# Side-chain replacements in a minibinder against a SnoaL-like domain

The target was a SnoaL-like domain-containing protein from Actinopolyspora.

Target sequence: MDELTKLVERLREGFAAADPEILAELWAGDEDGLVYLAGERARPLRTRDEIARYYRQALDPVGSVDTAEVTDQLVEAGEEWGRAFFRFRFAGRDEASGERFDVDVRISIFAQIRDDRWVLVHYHESSPGPL

Starting minibinder sequence: GLLEFALEAARQVEEDPAADLAEAFEELYERYKALNGNFSEDDKIAIAGLAMLLLERAVEPSMAMLRLRLNHLKHKAEAQGVDMEENYAAFRRR

Modelled complex:
């Protein structure tokens, strides 16, 4: 119960700090079959190495973060697995140009216990539909 | 080479509505970083050509992170001496 809420807060913290190492550490180790579907991708990333590389590339441009906000959170957890849904707002500025970015997504995650730790195995995001 | 990759990626993006723009960018960015500013004329054409093409296509709200990454590459390459407009024009001629 509280473990999934902590994991969502760790995700928020990693993005708030624009720190790809914080984020990559949340994922299950050297397993195939992980799922990371970023909104801009047609196909999911499937390994921890791919996810870590994505975080480094995606956060490389970030110079500052002025918003990293979780809302509408729903968490359900059993003894060995859990899931959360939440809306995430991520906004700030490019480190080179100062241009503003503003990302607004809905996220679903699944987590499992591995070696007494809750780790991510699935992340799927989508953008709100058109109005 | 990089230009061959960029031309093939551009062809796929133009011909396939399901093409993964983010995958094309990710490969471009890795190769751009590896060059560490040491660009041949063909490298400049490839970098500007594919980046500008992807920027023109990445317009949906779901592409916000990709647009951030593309604009970042564009700014950095310009600071390294790549004329994005001239080299995009050269790319389109091929």
């Amino acid at each position: 119960m509280d473990e999934l809420t902590k994991l969502v807060e760790r995700l928020r913290e990693g993005f708030a700090a624009a720190d790809p190492e914080i984020l990559a550490e949340l994922w299950a180790g050297d397993e195939d079959g992980l799922v990371y579907l970023a909104g801009e991708r047609a196909r999911p990333l499937r390994t921890r190495d791919e996810i870590a590389r994505y975080y480094r590339q995606a956060l490389d441009p970030v110079g500052s973060v002025d918003t990293a906000e979780v809302t509408d959170q729903l968490v359900e957890a059993g003894e060995e697995w859990g899931r959360a849904f939440f809306r995430f707002r991520f906004a700030g500025r490019d480190e080179a140009s100062g241009e503003r970015f503003d990302v607004d997504v809905r996220i679903s995650i699944f987590a499992q216990i591995r070696d007494d730790r809750w780790v991510l195995v699935h992340y799927h995001e989508s953008s709100p539909g058109p109005l | 080479g990089l230009l061959e990759f960029a031309l093939e990626a551009a062809r796929q993006v133009e011909e396939d509505p399901a093409a993964d723009l983010a995958e094309a960018f990710e490969e471009l960015y890795e190769r751009y970083k590896a060059l560490n500013g040491n660009f041949s004329e063909d490298d400049k054409i490839a970098i500007a050509g594919l980046a500008m093409l992807l920027l023109e296509r990445a317009v949906e709200p779901s592409m916000a992170m990709l647009r951030l990454r593309l604009n970042h590459l564009k700014h950095k390459a310009e600071a390294q001496g790549v004329d994005m407009e001239e080299n995009y024009a050269a790319f389109r001629r091929r």

All structures and outcomes described here were computed predictions, and none was measured by experiment.

1. The E30D/L68I mutant was predicted to bind more strongly than the starting design. In binder helix 2, Asp30 kept the hydrogen bond to target Gln57 and added a salt bridge with target Arg53. In helix 4, Ile68 stayed against target Phe101 but left target Pro61. The new charge pair plausibly helped, although neither replacement was tested alone. This mutant became the parent sequence, the basis for further replacements and comparisons.

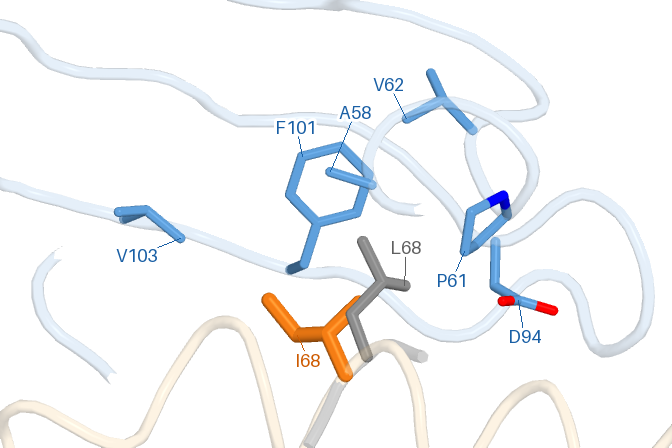
L68I near target Pro61, Phe101 and Val103, with the old side chain gray, the new one orange and target residues blue. Throughout, dashed lines are the polar contacts of just the one model drawn; some don't hold up in repeat predictions, and the text doesn't count them.

2. A19V/E60D/A64D was expected to leave the binder about as able to bind as the parent sequence. Loop positions 19 and 60 and helix 4 position 64 made no lasting contact with the target before or after replacement, which probably explained their tolerance. The parent sequence was kept.

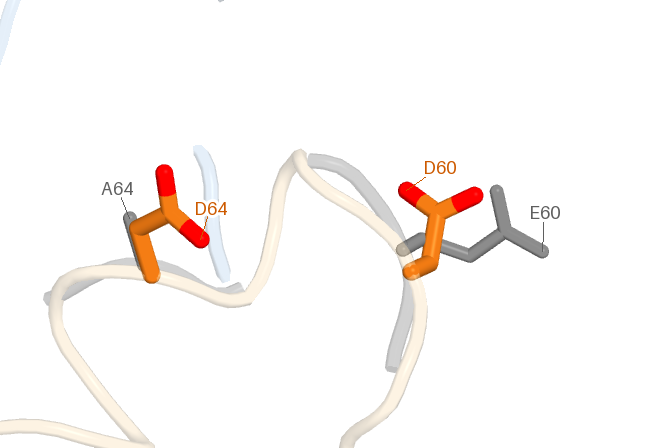
A64D and E60D, with no target residue close enough to be drawn.

3. Set against the parent sequence, E23Q/L66W/I68V bound far more weakly in the prediction. Glu23, in binder helix 2, had formed salt bridges with target Arg41 and Arg43, and neutral glutamine held neither. The smaller Val68 lost target Phe101, while Trp66 remained against target Glu40 and hydrogen-bonded to its backbone. Lost charge pairing and lost nonpolar contact could both have contributed.

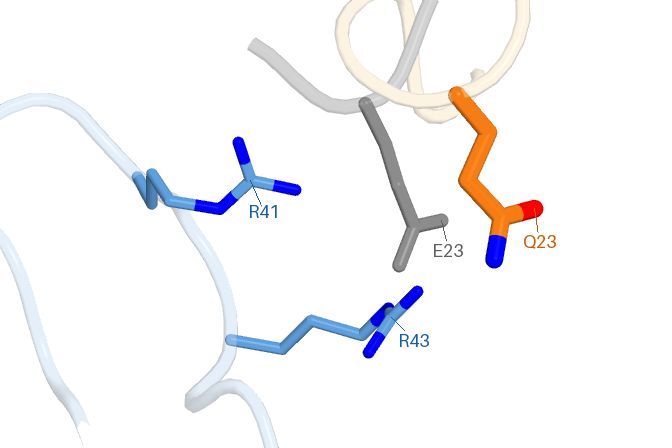
E23Q with target Arg41 and Arg43.

4. The Y29H/R69S mutant showed poorer predicted binding. His29 preserved the tyrosine's contact with target Gln57 and its hydrogen bond to target Asp60. Arg69, in binder helix 4, had formed a salt bridge with target Glu40 and a hydrogen bond to Gln57, whereas the short, uncharged serine only grazed the target. The contacts pointed to position 69 as the likelier cause.

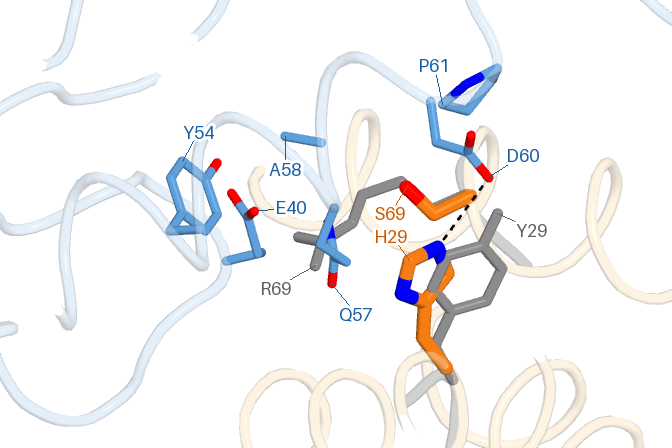
R69S and Y29H with target Glu40, Gln57, Ala58 and Asp60.

5. For Y29H/R69H/H72L, computed binding was far weaker than that of the parent sequence. The complex could not be modelled reliably, so the new contacts were unknown. The replacements removed the binder's Tyr29 and Arg69 together with His72, which had lain against target Pro61, Asp94 and Glu95. Leucine could not have reproduced that histidine's hydrogen bond to Asp94.

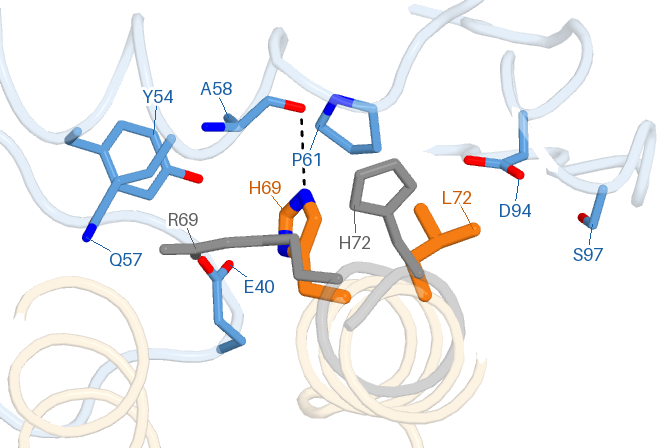
R69H and H72L with target Glu40, Gln57, Pro61 and Asp94.

6. S62L/I68R was predicted to leave the binder far less able to bind. Again, no dependable arrangement of the two chains emerged. In the parent sequence, the binder's loop residue Ser62 had made a backbone-to-backbone hydrogen bond with target Glu40, and Ile68 had rested on target Phe101. A bulkier loop residue, or a charge beside that nonpolar surface, may have been hard to accommodate.

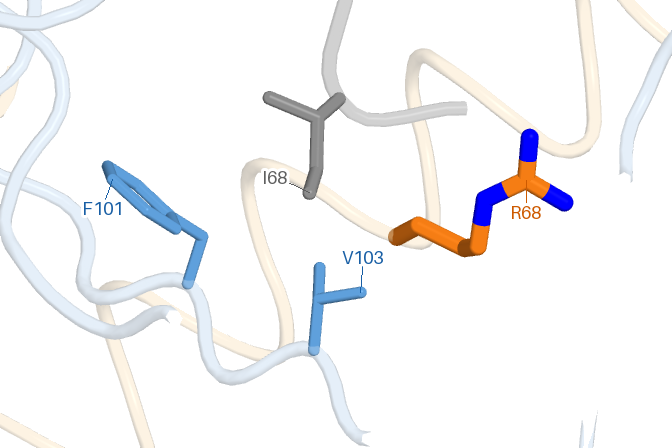
I68R laid onto the earlier design's pose, with target Phe101 and Val103.

7. Between E23L/Y29H and the parent sequence, the mutant was the weaker predicted binder. Leucine at position 23 could not pair with target Arg41 and Arg43, and His29 lost its hydrogen bond to target Asp60 and scarcely reached target Gln57. The binder's Asp20 also gave up its hydrogen bonds to the backbone of target Ala42 and Arg43, suggesting a wider loosening along this loop.

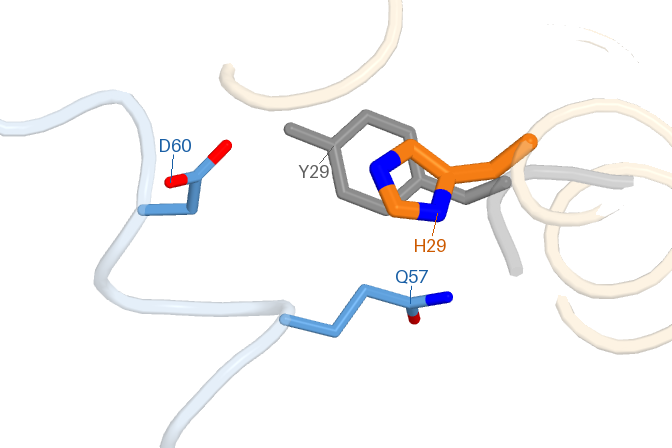
Y29H with target Gln57 and Asp60.

8. The D30L/S62N/L66K mutant showed much poorer modelled binding. Leu30 still lay against target Arg53 and Gln57, but without the aspartate's salt bridge or hydrogen bond. Asn62 lost the backbone hydrogen bond to target Glu40, and Lys66 touched that glutamate without forming a salt bridge. Simple contact apparently did not substitute for the polar bonds.

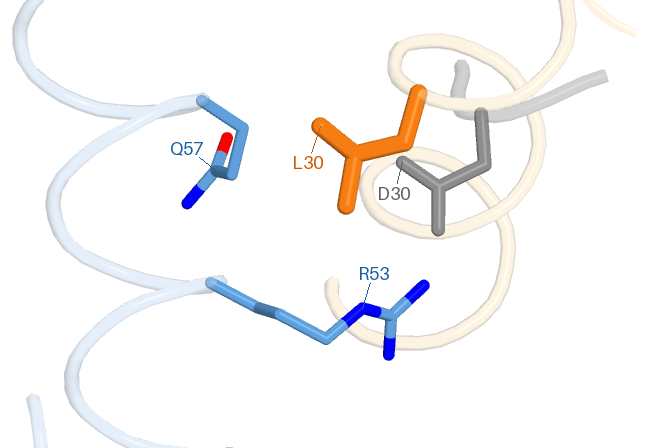
D30L with target Arg53 and Gln57.

9. Binding of A18G/E26R/D30L was predicted to fall far below that of the parent sequence. Glu26, in binder helix 2, had bridged target Arg41 and Arg53, and arginine instead put a positive charge near Arg41. Leu30 made no lasting contact, nor did Gly18, which replaced a marginal loop alanine. Loss of both acids facing the target's arginines was the likeliest explanation.

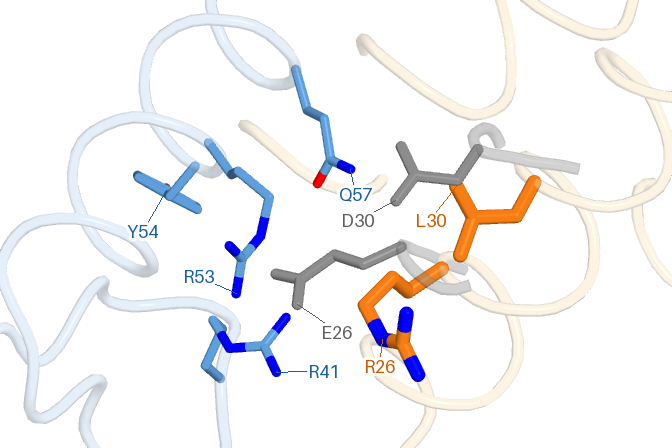
E26R and D30L with target Arg41, Arg53, Tyr54 and Gln57.

10. D20E/E26D/I68F was expected to leave binding about unchanged. Glu20 lost the aspartate's hydrogen bonds to the target backbone, and the shorter Asp26 kept the salt bridge with target Arg41 but not with Arg53. Phe68, however, spread across target Pro61, Val62, Arg93, Asp94 and Phe101. Its broader contact may have offset the polar losses. The replacements were not carried forward.

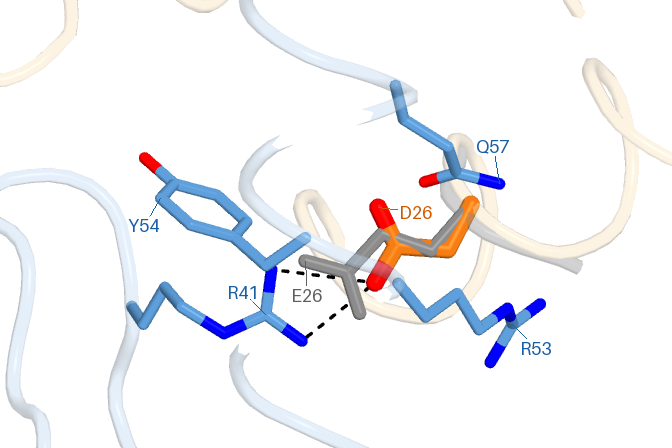
E26D with target Arg41, Arg53, Tyr54 and Gln57.

11. Compared with the parent sequence, Y29N/I68V was computed to bind far less tightly. Asn29 lost the hydrogen bond to target Asp60 and only brushed target Gln57, probably because it lacked the tyrosine's reach and broad ring. Val68 touched both target Pro61 and Phe101, so the contacts implicated position 29 more, although valine's share could not be separated.

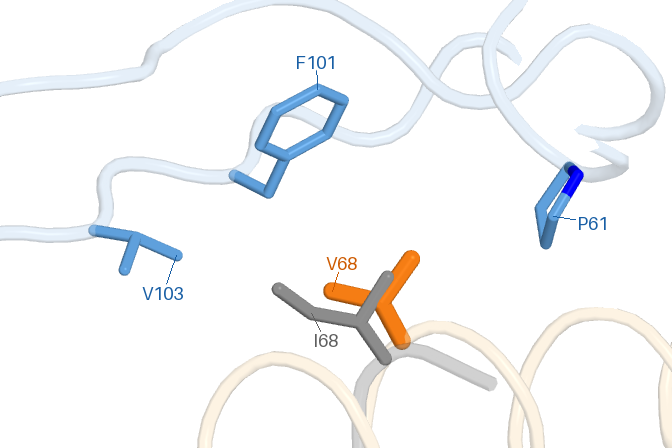
I68V with target Pro61, Phe101 and Val103.

12. The A22R/P61E mutant showed far poorer predicted binding. Ala22, in binder helix 2, had fitted against target Glu40 and Arg41. Arginine gained a salt bridge and a hydrogen bond with Glu40, but the binder's Asp20 and Tyr29 lost hydrogen bonds to the target. Glu61 made no lasting contact where proline had grazed target Ser127. Crowding at position 22 or a more flexible binder loop may have outweighed the new bonds.

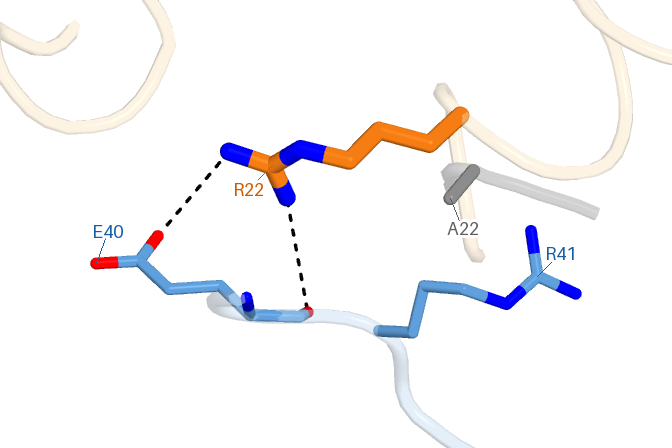
A22R with target Glu40 and Arg41.

13. For E23D/M63L/L66E, modelled binding was much weaker than that of the parent sequence. Asp23 retained the salt bridges with target Arg41 and Arg43, and Leu63 touched target Glu40 as methionine had. Glu66, however, placed a negative charge beside Glu40, and the binder's Arg69 lost its hydrogen bond to target Gln57. Repulsion was a plausible cause, though the shorter acid at position 23 may also have mattered.

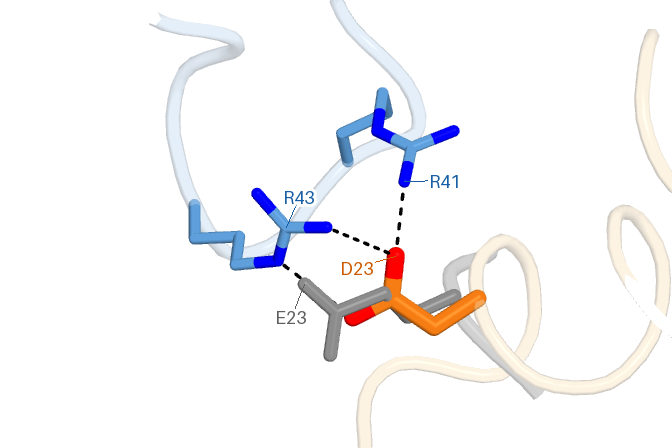
E23D with target Arg41 and Arg43.

14. E60D/L70A/A90R was predicted to leave the binder better able to bind. These positions, in a binder loop, helix 4 and helix 5 respectively, had no lasting target contact before or after. Elsewhere, the binder's Ile68 gained contact with target Pro61 and Arg69 settled against target Gln57, while Asp20 lost some of its hold. The contacts did not clearly explain the improvement, which may have been indirect. This mutant became the new parent sequence.

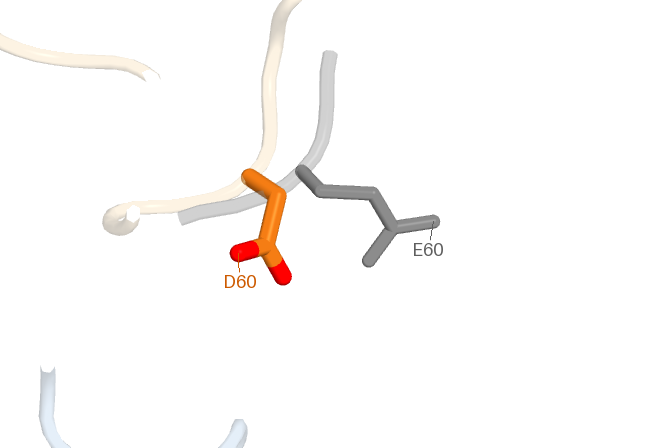
E60D, with no target residue near enough to be shown.

15. Against the new parent sequence, E23D/E26D/K33P bound far more weakly in the prediction. Both shortened acids kept their salt bridges, Asp23 with target Arg41 and Arg43, and Asp26 with Arg41. Pro33 lost the lysine's salt bridge with target Asp60 and, lacking a backbone amide hydrogen, may have distorted helix 2. The binder's Ala22 also lost contact with target Glu40 and Arg41.

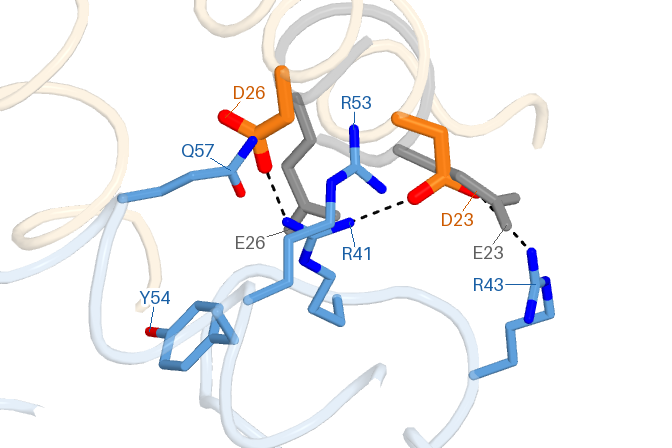
E26D and E23D with target Arg41, Arg43, Arg53 and Gln57.

16. The E26K/E27Q/S62K mutant showed much poorer computed binding. Lys26 gave up the salt bridge with target Arg41 and brought a positive charge near target Arg53. Gln27 lost the glutamate's salt bridge with Arg53, as did the binder's unchanged Asp30. Lys62 preserved the backbone hydrogen bond to target Glu40, so the damage probably arose along helix 2.

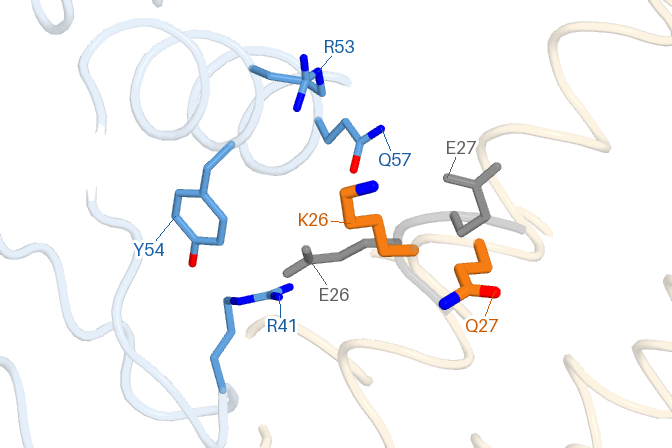
E26K and E27Q with target Arg41, Arg53, Tyr54 and Gln57.

17. Predicted binding of E26Q/R69T was far weaker than that of the parent sequence. Gln26 hydrogen-bonded to target Arg41 and Gln57 but could form no salt bridge. Thr69 touched target Gln57 and Pro61 but lost the arginine's salt bridge with target Glu40 and its hydrogen bond to Gln57. Neutral polar groups appeared to be poor substitutes for at least one of these charges.

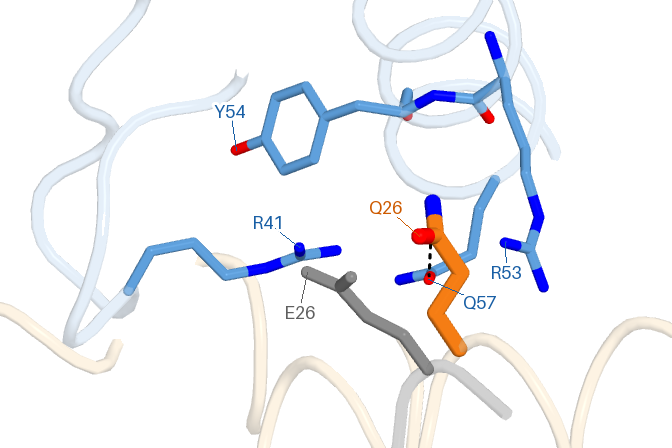
E26Q with target Arg41, Arg53, Tyr54 and Gln57.

18. L66R/R69V/K76R was expected to leave the binder less able to bind. Val69 kept only the contact with target Pro61, but Arg66, one helical turn away, took over the salt bridge with target Glu40 and the hydrogen bond to Gln57. Arg76 lost the lysine's salt bridge with target Glu95. The relocated arginine may have compensated in part, since other mutants lacking Arg69 mostly fared worse.

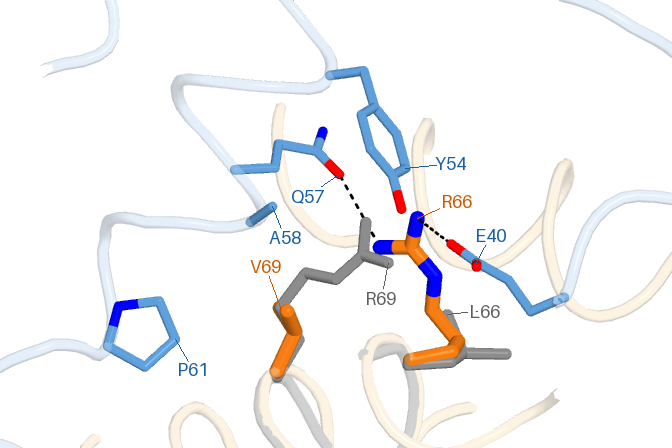
R69V and L66R with target Glu40, Gln57, Ala58 and Pro61.

19. Between E26K/E27N and the parent sequence, the mutant was by far the weaker predicted binder. Lys26 lost the salt bridge with target Arg41 and again lay near the like charge of target Arg53, while Asn27 no longer paired with Arg53. With the binder's Ser62 intact, this result supported the view that altering these two acids was enough to cause a large loss.

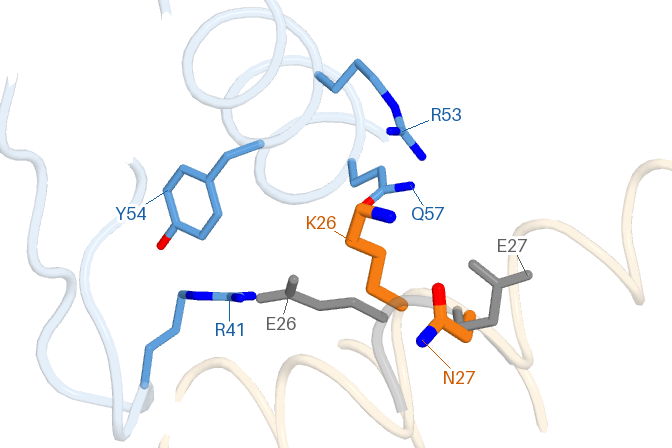
E26K and E27N with target Arg41, Arg53, Tyr54 and Gln57.

The best design overall was mutant 14, which carried E30D/E60D/L68I/L70A/A90R. It was predicted to bind far better than the starting design, and its interface was modelled with confidence.

Final sequence: GLLEFALEAARQVEEDPAADLAEAFEELYDRYKALNGNFSEDDKIAIAGLAMLLLERAVDPSMAMLRIRANHLKHKAEAQGVDMEENYARFRRR

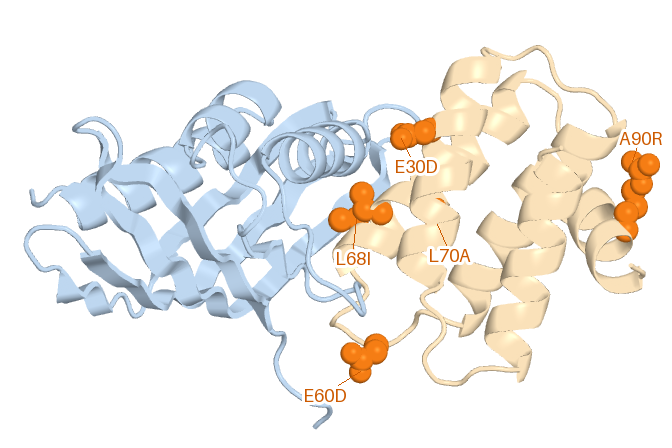
The whole final complex, with the target pale blue, the binder pale orange and side chains that differ from the start as orange spheres.

The predictions favored an acidic face on binder helix 2, with Glu23, Glu26, Glu27 and Asp30 facing target Arg41, Arg43 and Arg53. Beside these, they favored a small Ala22 against target Glu40 and Arg41, and Tyr29 and Lys33 reaching target Asp60. In the binder's loops, Asp20 and Ser62 hydrogen-bonded to the target backbone.

On helix 4, the predictions favored Arg69 for target Glu40 and Gln57, and a sizeable nonpolar residue at position 68, isoleucine or possibly phenylalanine, against target Pro61 and Phe101. His72 and Lys76 supplied partners for target Asp94 and Glu95. Met65, never replaced, covered target Ala58, Phe90 and Val103.

The predictions disfavored mutants that neutralized or reversed the helix 2 acids, shortened residue 23, 29 or 69, enlarged residue 22 or 62, or introduced an acid at 66, valine or arginine at 68, or proline at 33. Because replacements were always made together, these preferences remained inferences about individual positions.